# Designing an antibody Fv against a KaiB domain-containing protein

Our target is a bacterial KaiB domain-containing protein: MNEPSSTTGFEAALRDRAQQAYVLRLYVVGLTPASQRAIMRLREICEQHLAGRYQLEVIDIHLQPELAAEADIIATPTLLRLLPEPVVRIVGDLADNHRVLVGLDLRPDE

Our starting Fv, numbered sequentially along each chain, is: VH: QVQLKESGPGLVAPSQSLSITCTVSGFSLTRSVVNWVRQPPGKGLEWLGMIWFDGSTYYNSALKSRLSISKDNSKSQVFLKMNSLHTDDTARYYCARDVYHFATYWGQGTTLTVSS VL: DIQMTQSPASLSASVGETVTITCRASGNIGILVAWYQQKQGKSPQLLVYYDFSLADGVPSRFSGSGSGTQYSLKINSLQPEDFGSYYCQHSLDSSSTFGGGTKLEIK

Folding the sequences together gives this model.
Amino acid sequence: MNEPSSTTGFEAALRDRAQQAYVLRLYVVGLTPASQRAIMRLREICEQHLAGRYQLEVIDIHLQPELAAEADIIATPTLLRLLPEPVVRIVGDLADNHRVLVGLDLRPDE
Amino acid sequence: QVQLKESGPGLVAPSQSLSITCTVSGFSLTRSVVNWVRQPPGKGLEWLGMIWFDGSTYYNSALKSRLSISKDNSKSQVFLKMNSLHTDDTARYYCARDVYHFATYWGQGTTLTVSS
Amino acid sequence: DIQMTQSPASLSASVGETVTITCRASGNIGILVAWYQQKQGKSPQLLVYYDFSLADGVPSRFSGSGSGTQYSLKINSLQPEDFGSYYCQHSLDSSSTFGGGTKLEIK
């Protein structure tokens, strides 16, 4: 392991961090104006910080109630970050961009 | 795997009624919303109506007086009935399951020709 | 009832070009817009939902945007497989309306 492993492995690790994919799910109840605003703000955050490296799925538990039970959703809106691990759950008002950024472990200047 | 398949009479005379069956698999009608959509030859898509998991139905307002949607959850079937057919009702008829409030899984469609 | 006016009705473009298809709603519909692709002889396929979210398996060269009453589907770096028809849709819990469609032909 002494080929320039620190150089090659270090560069690979940097690329892995830079290329880390986010898998996000947002649970809402109905497409109310509040739900639509939450979706729009989350999309903006993802485009600003995660452009090209995220998947965002929106689940309306009115249409897919079994998915809420599987994920133990007890209040809406709830945002789950499934990747990167560990799983993060953000419950409640998602209108505050800073709260969402902190909960997703994202820095405002990224 | 989610699948939907439409079956209907193919050819029907004007003024008669249409009955098309959508047979589904890979999901339960007790937890799903199914839409009916048609497409006349060479033309665009036209939404006809939907049935919700609780049996509630909603229809295209322009066609509502002639449409009826029902289902049999135990047979995994959704039914479209349209009365008083005109030649303008000639189209390919699709059923489709909603995900995200939009039709995500589509059947292959079945062609209805209304002609004497 | 909301009307969706889609334009252009047809469009020709070369592989590698970027094209934009638009829909105008008769009233404010927020993010309640989807875009579909239909290849000839096939069923429609969902491309974009909630104005901007890509459906599973859809290439990133497709993007949706818009607000209020004006919505667009953009296809960057057009590929031969993008030939076909495109439809916008507005949907509520109790109603739905498609745009008139756009036929995209590859030069």

Every structure and binding outcome here comes from computational prediction, not from measurement.

## Heavy-chain F53Q + light-chain F52V

We begin with heavy-chain F53Q + light-chain F52V, and predicted affinity stays about level. Heavy-chain Gln53, in CDR-H2, rests against target Leu63 and hydrogen-bonds to its backbone, while light-chain Val52, in CDR-L2, meets target Arg43. The starting design has no reliable placement on the target, so we have no earlier contacts to compare. It remains the template, the design on which we build the next candidate.

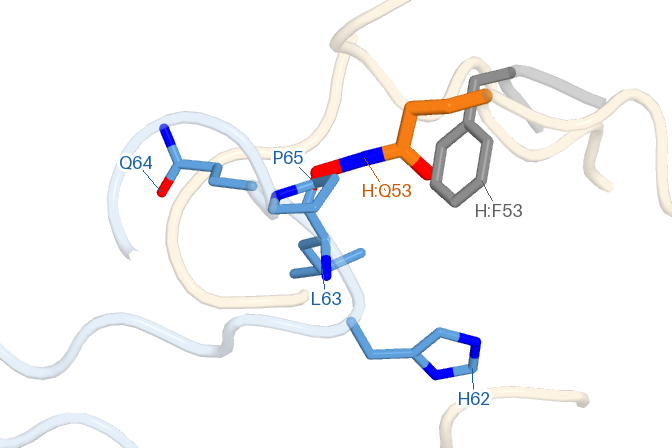
Heavy-chain F53Q, with the old side chain gray, the new one orange, and target His62, Leu63, Gln64 and Pro65 blue. Dashes in these pictures mark polar contacts in a single prediction; the text follows the consensus of the predictions, so the two can differ.

## Heavy-chain H101G

With heavy-chain H101G, in CDR-H3, computed binding goes down. Glycine removes the imidazole ring and loosens the backbone. Either change could matter, but neither design docks convincingly enough to tell us. We keep the histidine.

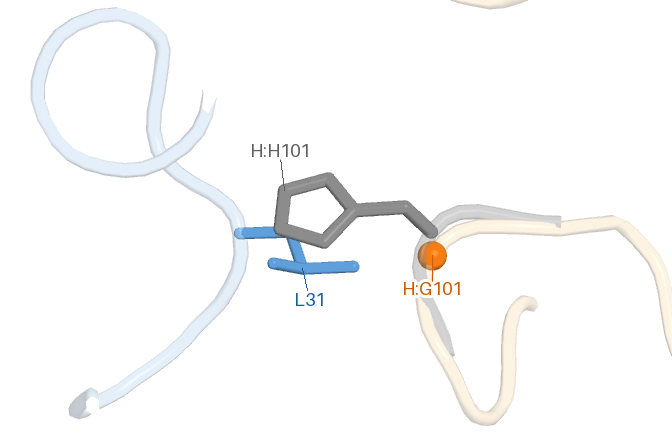
Heavy-chain H101G near target Leu31, with the old binder superimposed on the new pose.

## Light-chain I31V

Light-chain I31V leaves predicted affinity essentially unchanged. This substitution trims one carbon from a hydrophobic side chain in CDR-L1. The binding geometry is uncertain both before and after, and the template stays as it is.

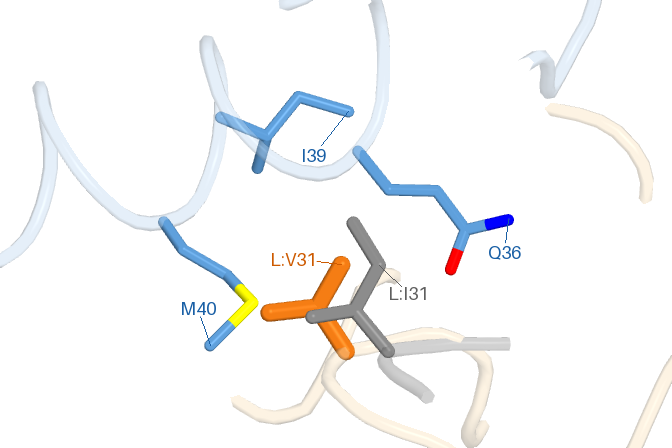
Light-chain I31V with target Gln36, Ile39 and Met40.

## Heavy-chain H101K + light-chain G30F + I31A

This candidate combines heavy-chain H101K with light-chain G30F + I31A, and predicted affinity falls. CDR-H3 receives a long, positively charged side chain, while CDR-L1 gains a ring at one position and loses bulk at the next. With no trustworthy pose, we cannot assign the loss to any of them, and none is kept.

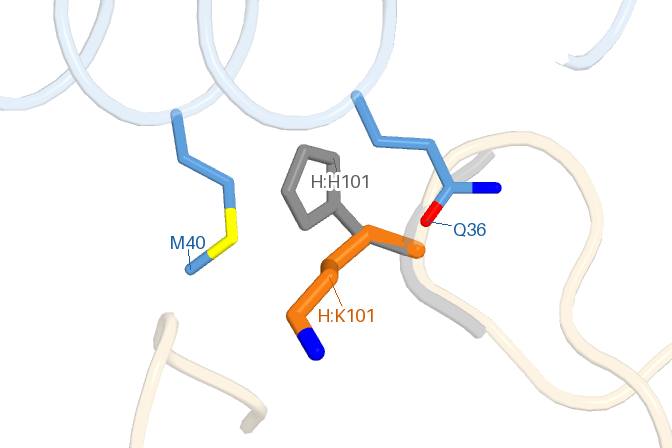
Heavy-chain H101K, with target Gln36 and Met40 drawn and the old binder overlaid on the new pose.

## Heavy-chain R31Y

Next is heavy-chain R31Y, in CDR-H1, for which predicted affinity decreases. A flexible, positive side chain gives way to a neutral aromatic one. Once again the complex is too uncertain for contacts to explain the result, and we stay with the starting design.

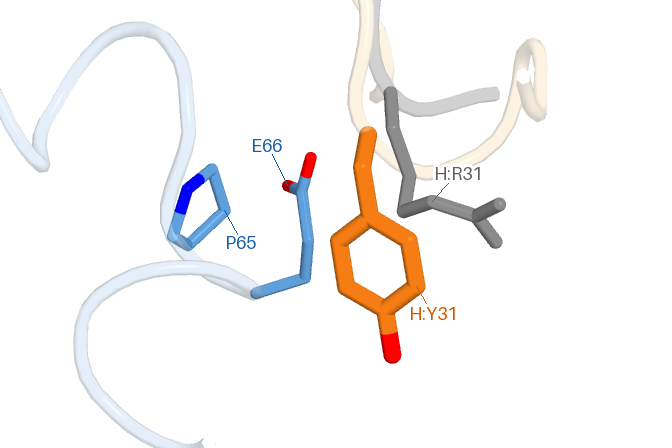
Heavy-chain R31Y beside target Pro65 and Glu66.

## Light-chain F52A

With light-chain F52A, computed binding goes up. The Fv now has a pose we can interpret, in which the new alanine in CDR-L2 only grazes Arg43 on a target helix.

So faint a contact hardly explains the gain. Phenylalanine may fit poorly in this setting, although that does not establish a need for a small residue. This candidate becomes the template.

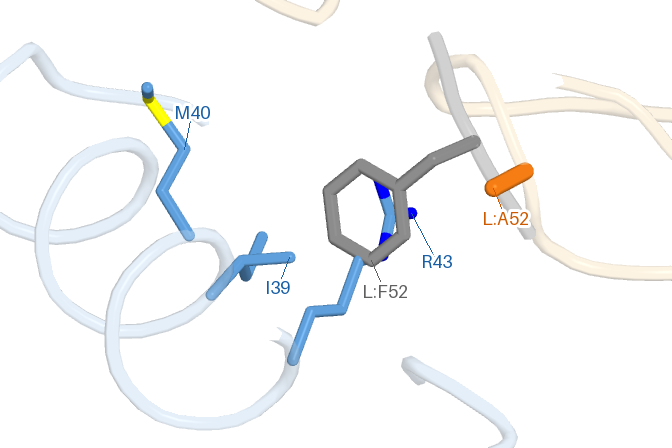
Light-chain F52A with target Ile39, Met40 and Arg43.

## Light-chain A52W + S53L

Now take light-chain A52W + S53L: predicted affinity rises sharply. Where alanine just brushed target Arg43, tryptophan lies against target Ile39, Arg43 and Leu56 and hydrogen-bonds to target Tyr54. Its indole offers a broad nonpolar face together with a hydrogen-bond donor, and here it spans helix and strand. Next door, light-chain position 53 gives up the serine's hydrogen bond to target Arg43, and the leucine settles against target Leu56 and Val58.

Other contacts shift too. Heavy-chain Tyr100 gains a hydrogen bond to target Glu57, heavy-chain Trp52 and Phe53 leave target His62, and light-chain Ile31 leaves target Gln36. Covering the hydrophobic patch plausibly outweighs those losses, though we cannot divide the credit between the substitutions. Both enter the template.

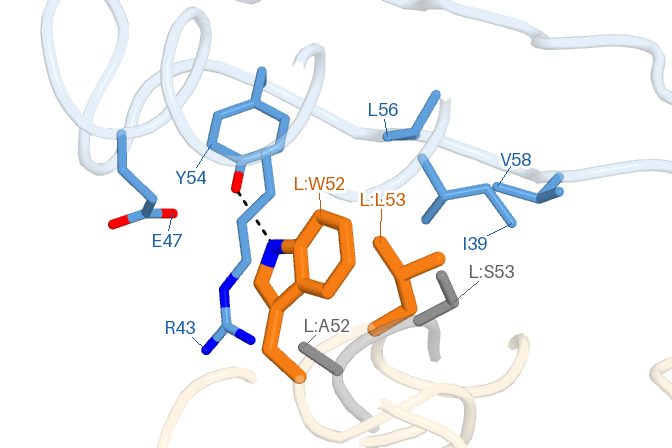
Light-chain A52W + S53L among target Ile39, Arg43, Glu47, Tyr54, Leu56 and Val58.

## Heavy-chain H101N + light-chain W52F

For heavy-chain H101N + light-chain W52F, predicted affinity falls steeply. In the template, heavy-chain His101 sits against target Leu31, Asp60 and Leu63 and hydrogen-bonds to that aspartate. Asparagine keeps the bond and the leucine contacts but loses the packing against the aspartate.

Light-chain Phe52 still reaches target Ile39 and Arg43, but this smaller ring, which has no donor, loses target Leu56 and the bond to target Tyr54. A new salt bridge between heavy-chain Arg31 and target Glu66 does not compensate. Either substitution could be responsible, and we discard both.

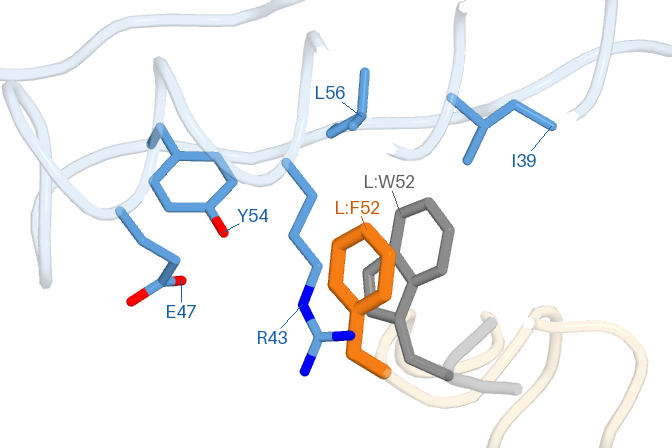
Light-chain W52F with target Ile39, Arg43, Glu47, Tyr54 and Leu56.

## Heavy-chain V33I + Y100H + light-chain L53I

When heavy-chain V33I + Y100H joins light-chain L53I, predicted affinity increases. In CDR-H1, the longer Ile33 makes full contact with target Leu63, which valine only skimmed. In CDR-H3, His100 stays against target Glu57 but exchanges the tyrosine's hydrogen bond to that residue for one to the backbone of target Val58.

Light-chain Ile53 covers target Leu56 and Val58 as leucine did, and light-chain Ile31 regains target Gln36. Closer packing and a bond to the strand's relatively fixed backbone are reasonable explanations, but neither is tested alone. We carry all three substitutions into the template.

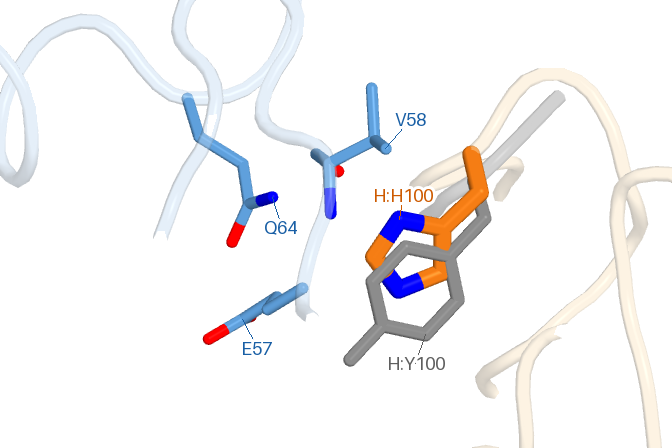
Heavy-chain Y100H with target Glu57, Val58 and Gln64.

## Heavy-chain R97K + light-chain Y49F + Y50T

With heavy-chain R97K and light-chain Y49F + Y50T, computed binding goes down a long way, and the candidate has no dependable pose.

Consider what the template has here. Heavy-chain Arg97, in CDR-H3, hydrogen-bonds to the backbone of target Leu63, and light-chain Tyr49, in the framework, to that of target Val58. Light-chain Tyr50, in CDR-L2, covers target Leu31, Ile39 and Val58. The substitutions remove a guanidinium group, a hydroxyl and an aromatic ring, respectively, and any of these losses could contribute. We keep the template.

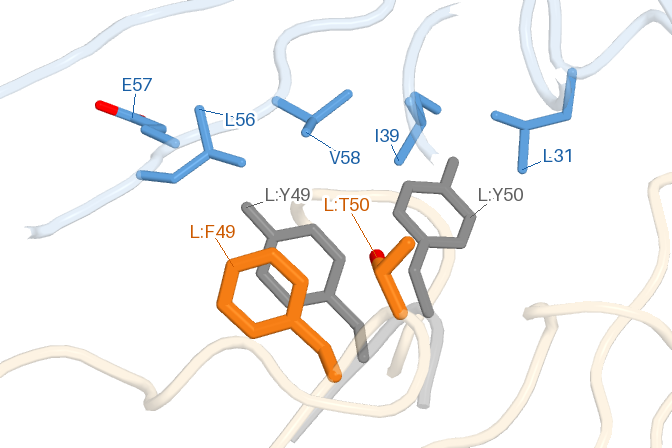
Light-chain Y49F + Y50T with target Leu31, Ile39, Leu56, Glu57 and Val58.

## Light-chain Y49N

Light-chain Y49N comes alone, and predicted affinity decreases greatly. The tyrosine's hydrogen bond to the backbone of target Val58 disappears, and asparagine makes no lasting contact with the target. Although its amide can form hydrogen bonds, it is probably too short to reach the strand.

Heavy-chain His100 picks up a bond to target Glu57, which does not offset the loss. A framework residue can evidently matter a great deal, and the tyrosine stays.

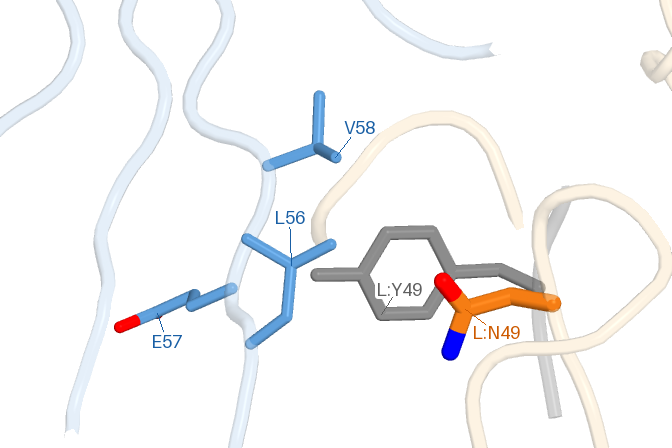
Light-chain Y49N beside target Leu56, Glu57 and Val58.

## Heavy-chain H101A + light-chain W52Q

The next candidate carries heavy-chain H101A + light-chain W52Q, and its predicted affinity falls far below the template's. The Fv can no longer be placed with confidence. Alanine cannot reproduce the histidine's hydrogen bond to target Asp60, and glutamine lacks the wide ring that covered target Ile39, Arg43 and Leu56. We may be weakening two anchors at once, but cannot separate their effects. Neither substitution is kept.

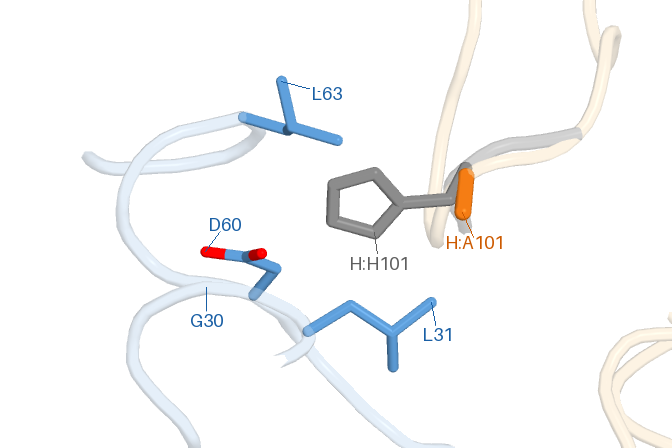
Heavy-chain H101A with target Gly30, Leu31, Asp60 and Leu63, the candidate superimposed on the template's pose.

## Light-chain Y50R

After light-chain Y50R, computed binding goes down sharply, and no reliable pose remains. The tyrosine's partners, target Leu31, Ile39 and Val58, are all aliphatic. Arginine presumably suits them badly, since it takes away the aromatic ring and brings a charge that none of them can balance. The template retains tyrosine.

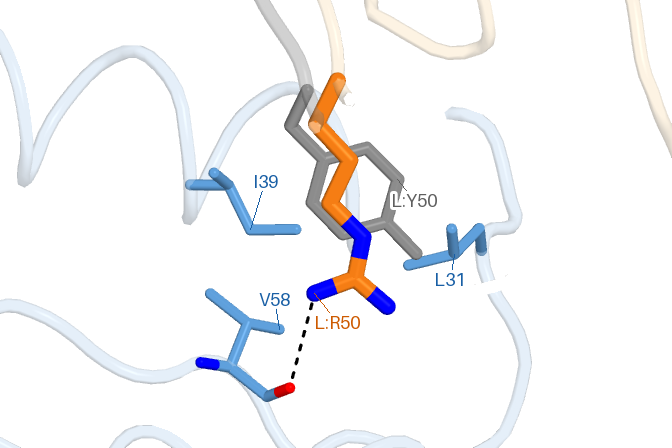
Light-chain Y50R with target Leu31, Ile39 and Val58.

## Light-chain W52I

With light-chain W52I, predicted affinity decreases. Isoleucine touches target Arg43 and Glu47, but gives up target Ile39 and Leu56 and the hydrogen bond to target Tyr54. Light-chain Ile31 and Ile53 now also lean on target Arg43, and the backbone of light-chain Tyr50 hydrogen-bonds to it.

This single substitution suggests that gathering contacts on the helix is no replacement for bridging helix and strand. Hydrophobicity alone seems insufficient, and we keep tryptophan.

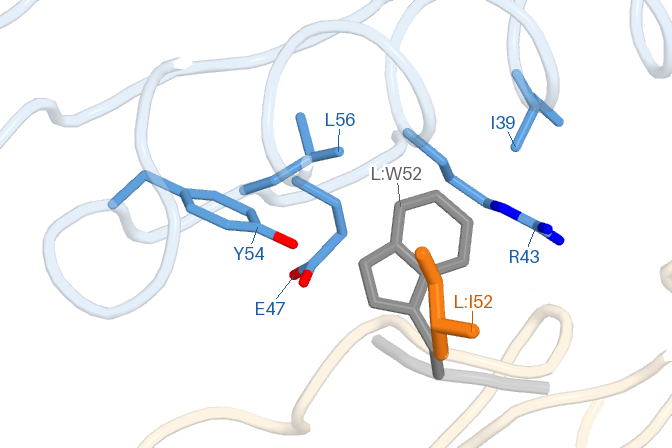
Light-chain W52I among target Ile39, Arg43, Glu47, Tyr54 and Leu56.

## Heavy-chain F53K + light-chain Y49F + I53L

Combine heavy-chain F53K with light-chain Y49F + I53L, and predicted affinity falls by a wide margin. Heavy-chain Lys53 loses the phenylalanine's contact with target Leu63 and scarcely reaches target His62. Light-chain Phe49, lacking the hydroxyl, loses the backbone bond to target Val58 and holds no stable contact. Light-chain Leu53 keeps target Leu56 but not Val58.

Because leucine served well in an earlier template, the other substitutions are the likelier causes, though this candidate cannot prove it. The template is unchanged.

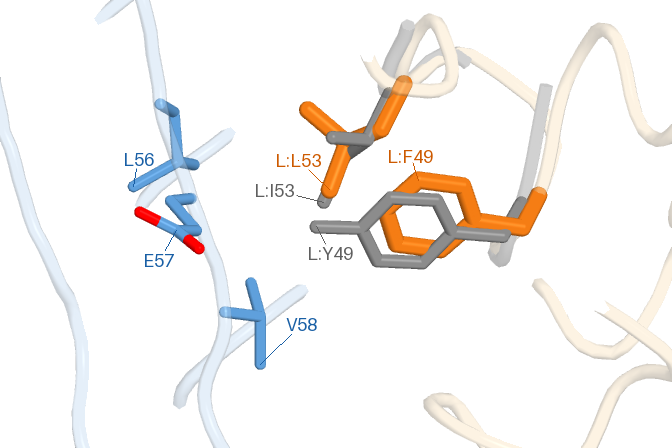
Light-chain Y49F + I53L with target Leu56, Glu57 and Val58.

## Heavy-chain V33I + Y100H + light-chain F52W + S53I

The best design overall differs from the start by heavy-chain V33I + Y100H and light-chain F52W + S53I. Its predicted affinity is far higher, although the modelled interface is only moderately certain.

Its sequence is: VH: QVQLKESGPGLVAPSQSLSITCTVSGFSLTRSIVNWVRQPPGKGLEWLGMIWFDGSTYYNSALKSRLSISKDNSKSQVFLKMNSLHTDDTARYYCARDVHHFATYWGQGTTLTVSS VL: DIQMTQSPASLSASVGETVTITCRASGNIGILVAWYQQKQGKSPQLLVYYDWILADGVPSRFSGSGSGTQYSLKINSLQPEDFGSYYCQHSLDSSSTFGGGTKLEIK

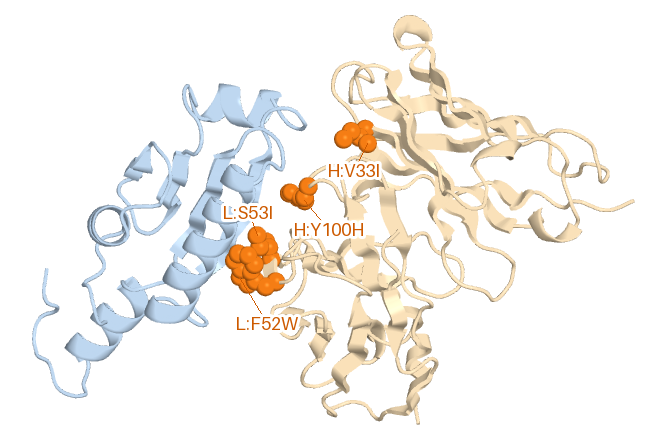
The whole final complex, with the target pale blue, the binder pale orange, and side chains that differ from the start as orange spheres.

So what does this target want? In the light chain, the predictions favor aromatic and aliphatic cover for target Leu31, Ile39, Leu56 and Val58: tyrosine at position 50, tryptophan at 52, and isoleucine or leucine at 53. They also favor light-chain Tyr49, which reaches the strand's backbone. Single substitutions support each of those aromatic residues. Nearby, light-chain Ile31 rests on the target helix, and light-chain Asp51 forms a salt bridge with target Arg43 whose importance is untested.

In the heavy chain, where the evidence comes mostly from combined substitutions, the predictions favor hydrophobic Ile33 and Phe53 around target Leu63, Arg97 and His100 for hydrogen bonds to the target backbone, and His101 to both pack against and bond with target Asp60.

They disfavor a positive charge at light-chain position 50, a short polar residue at light-chain position 49, and smaller stand-ins for light-chain Trp52. Replacing heavy-chain His101 also looks best avoided, since predicted affinity falls in every candidate that does so.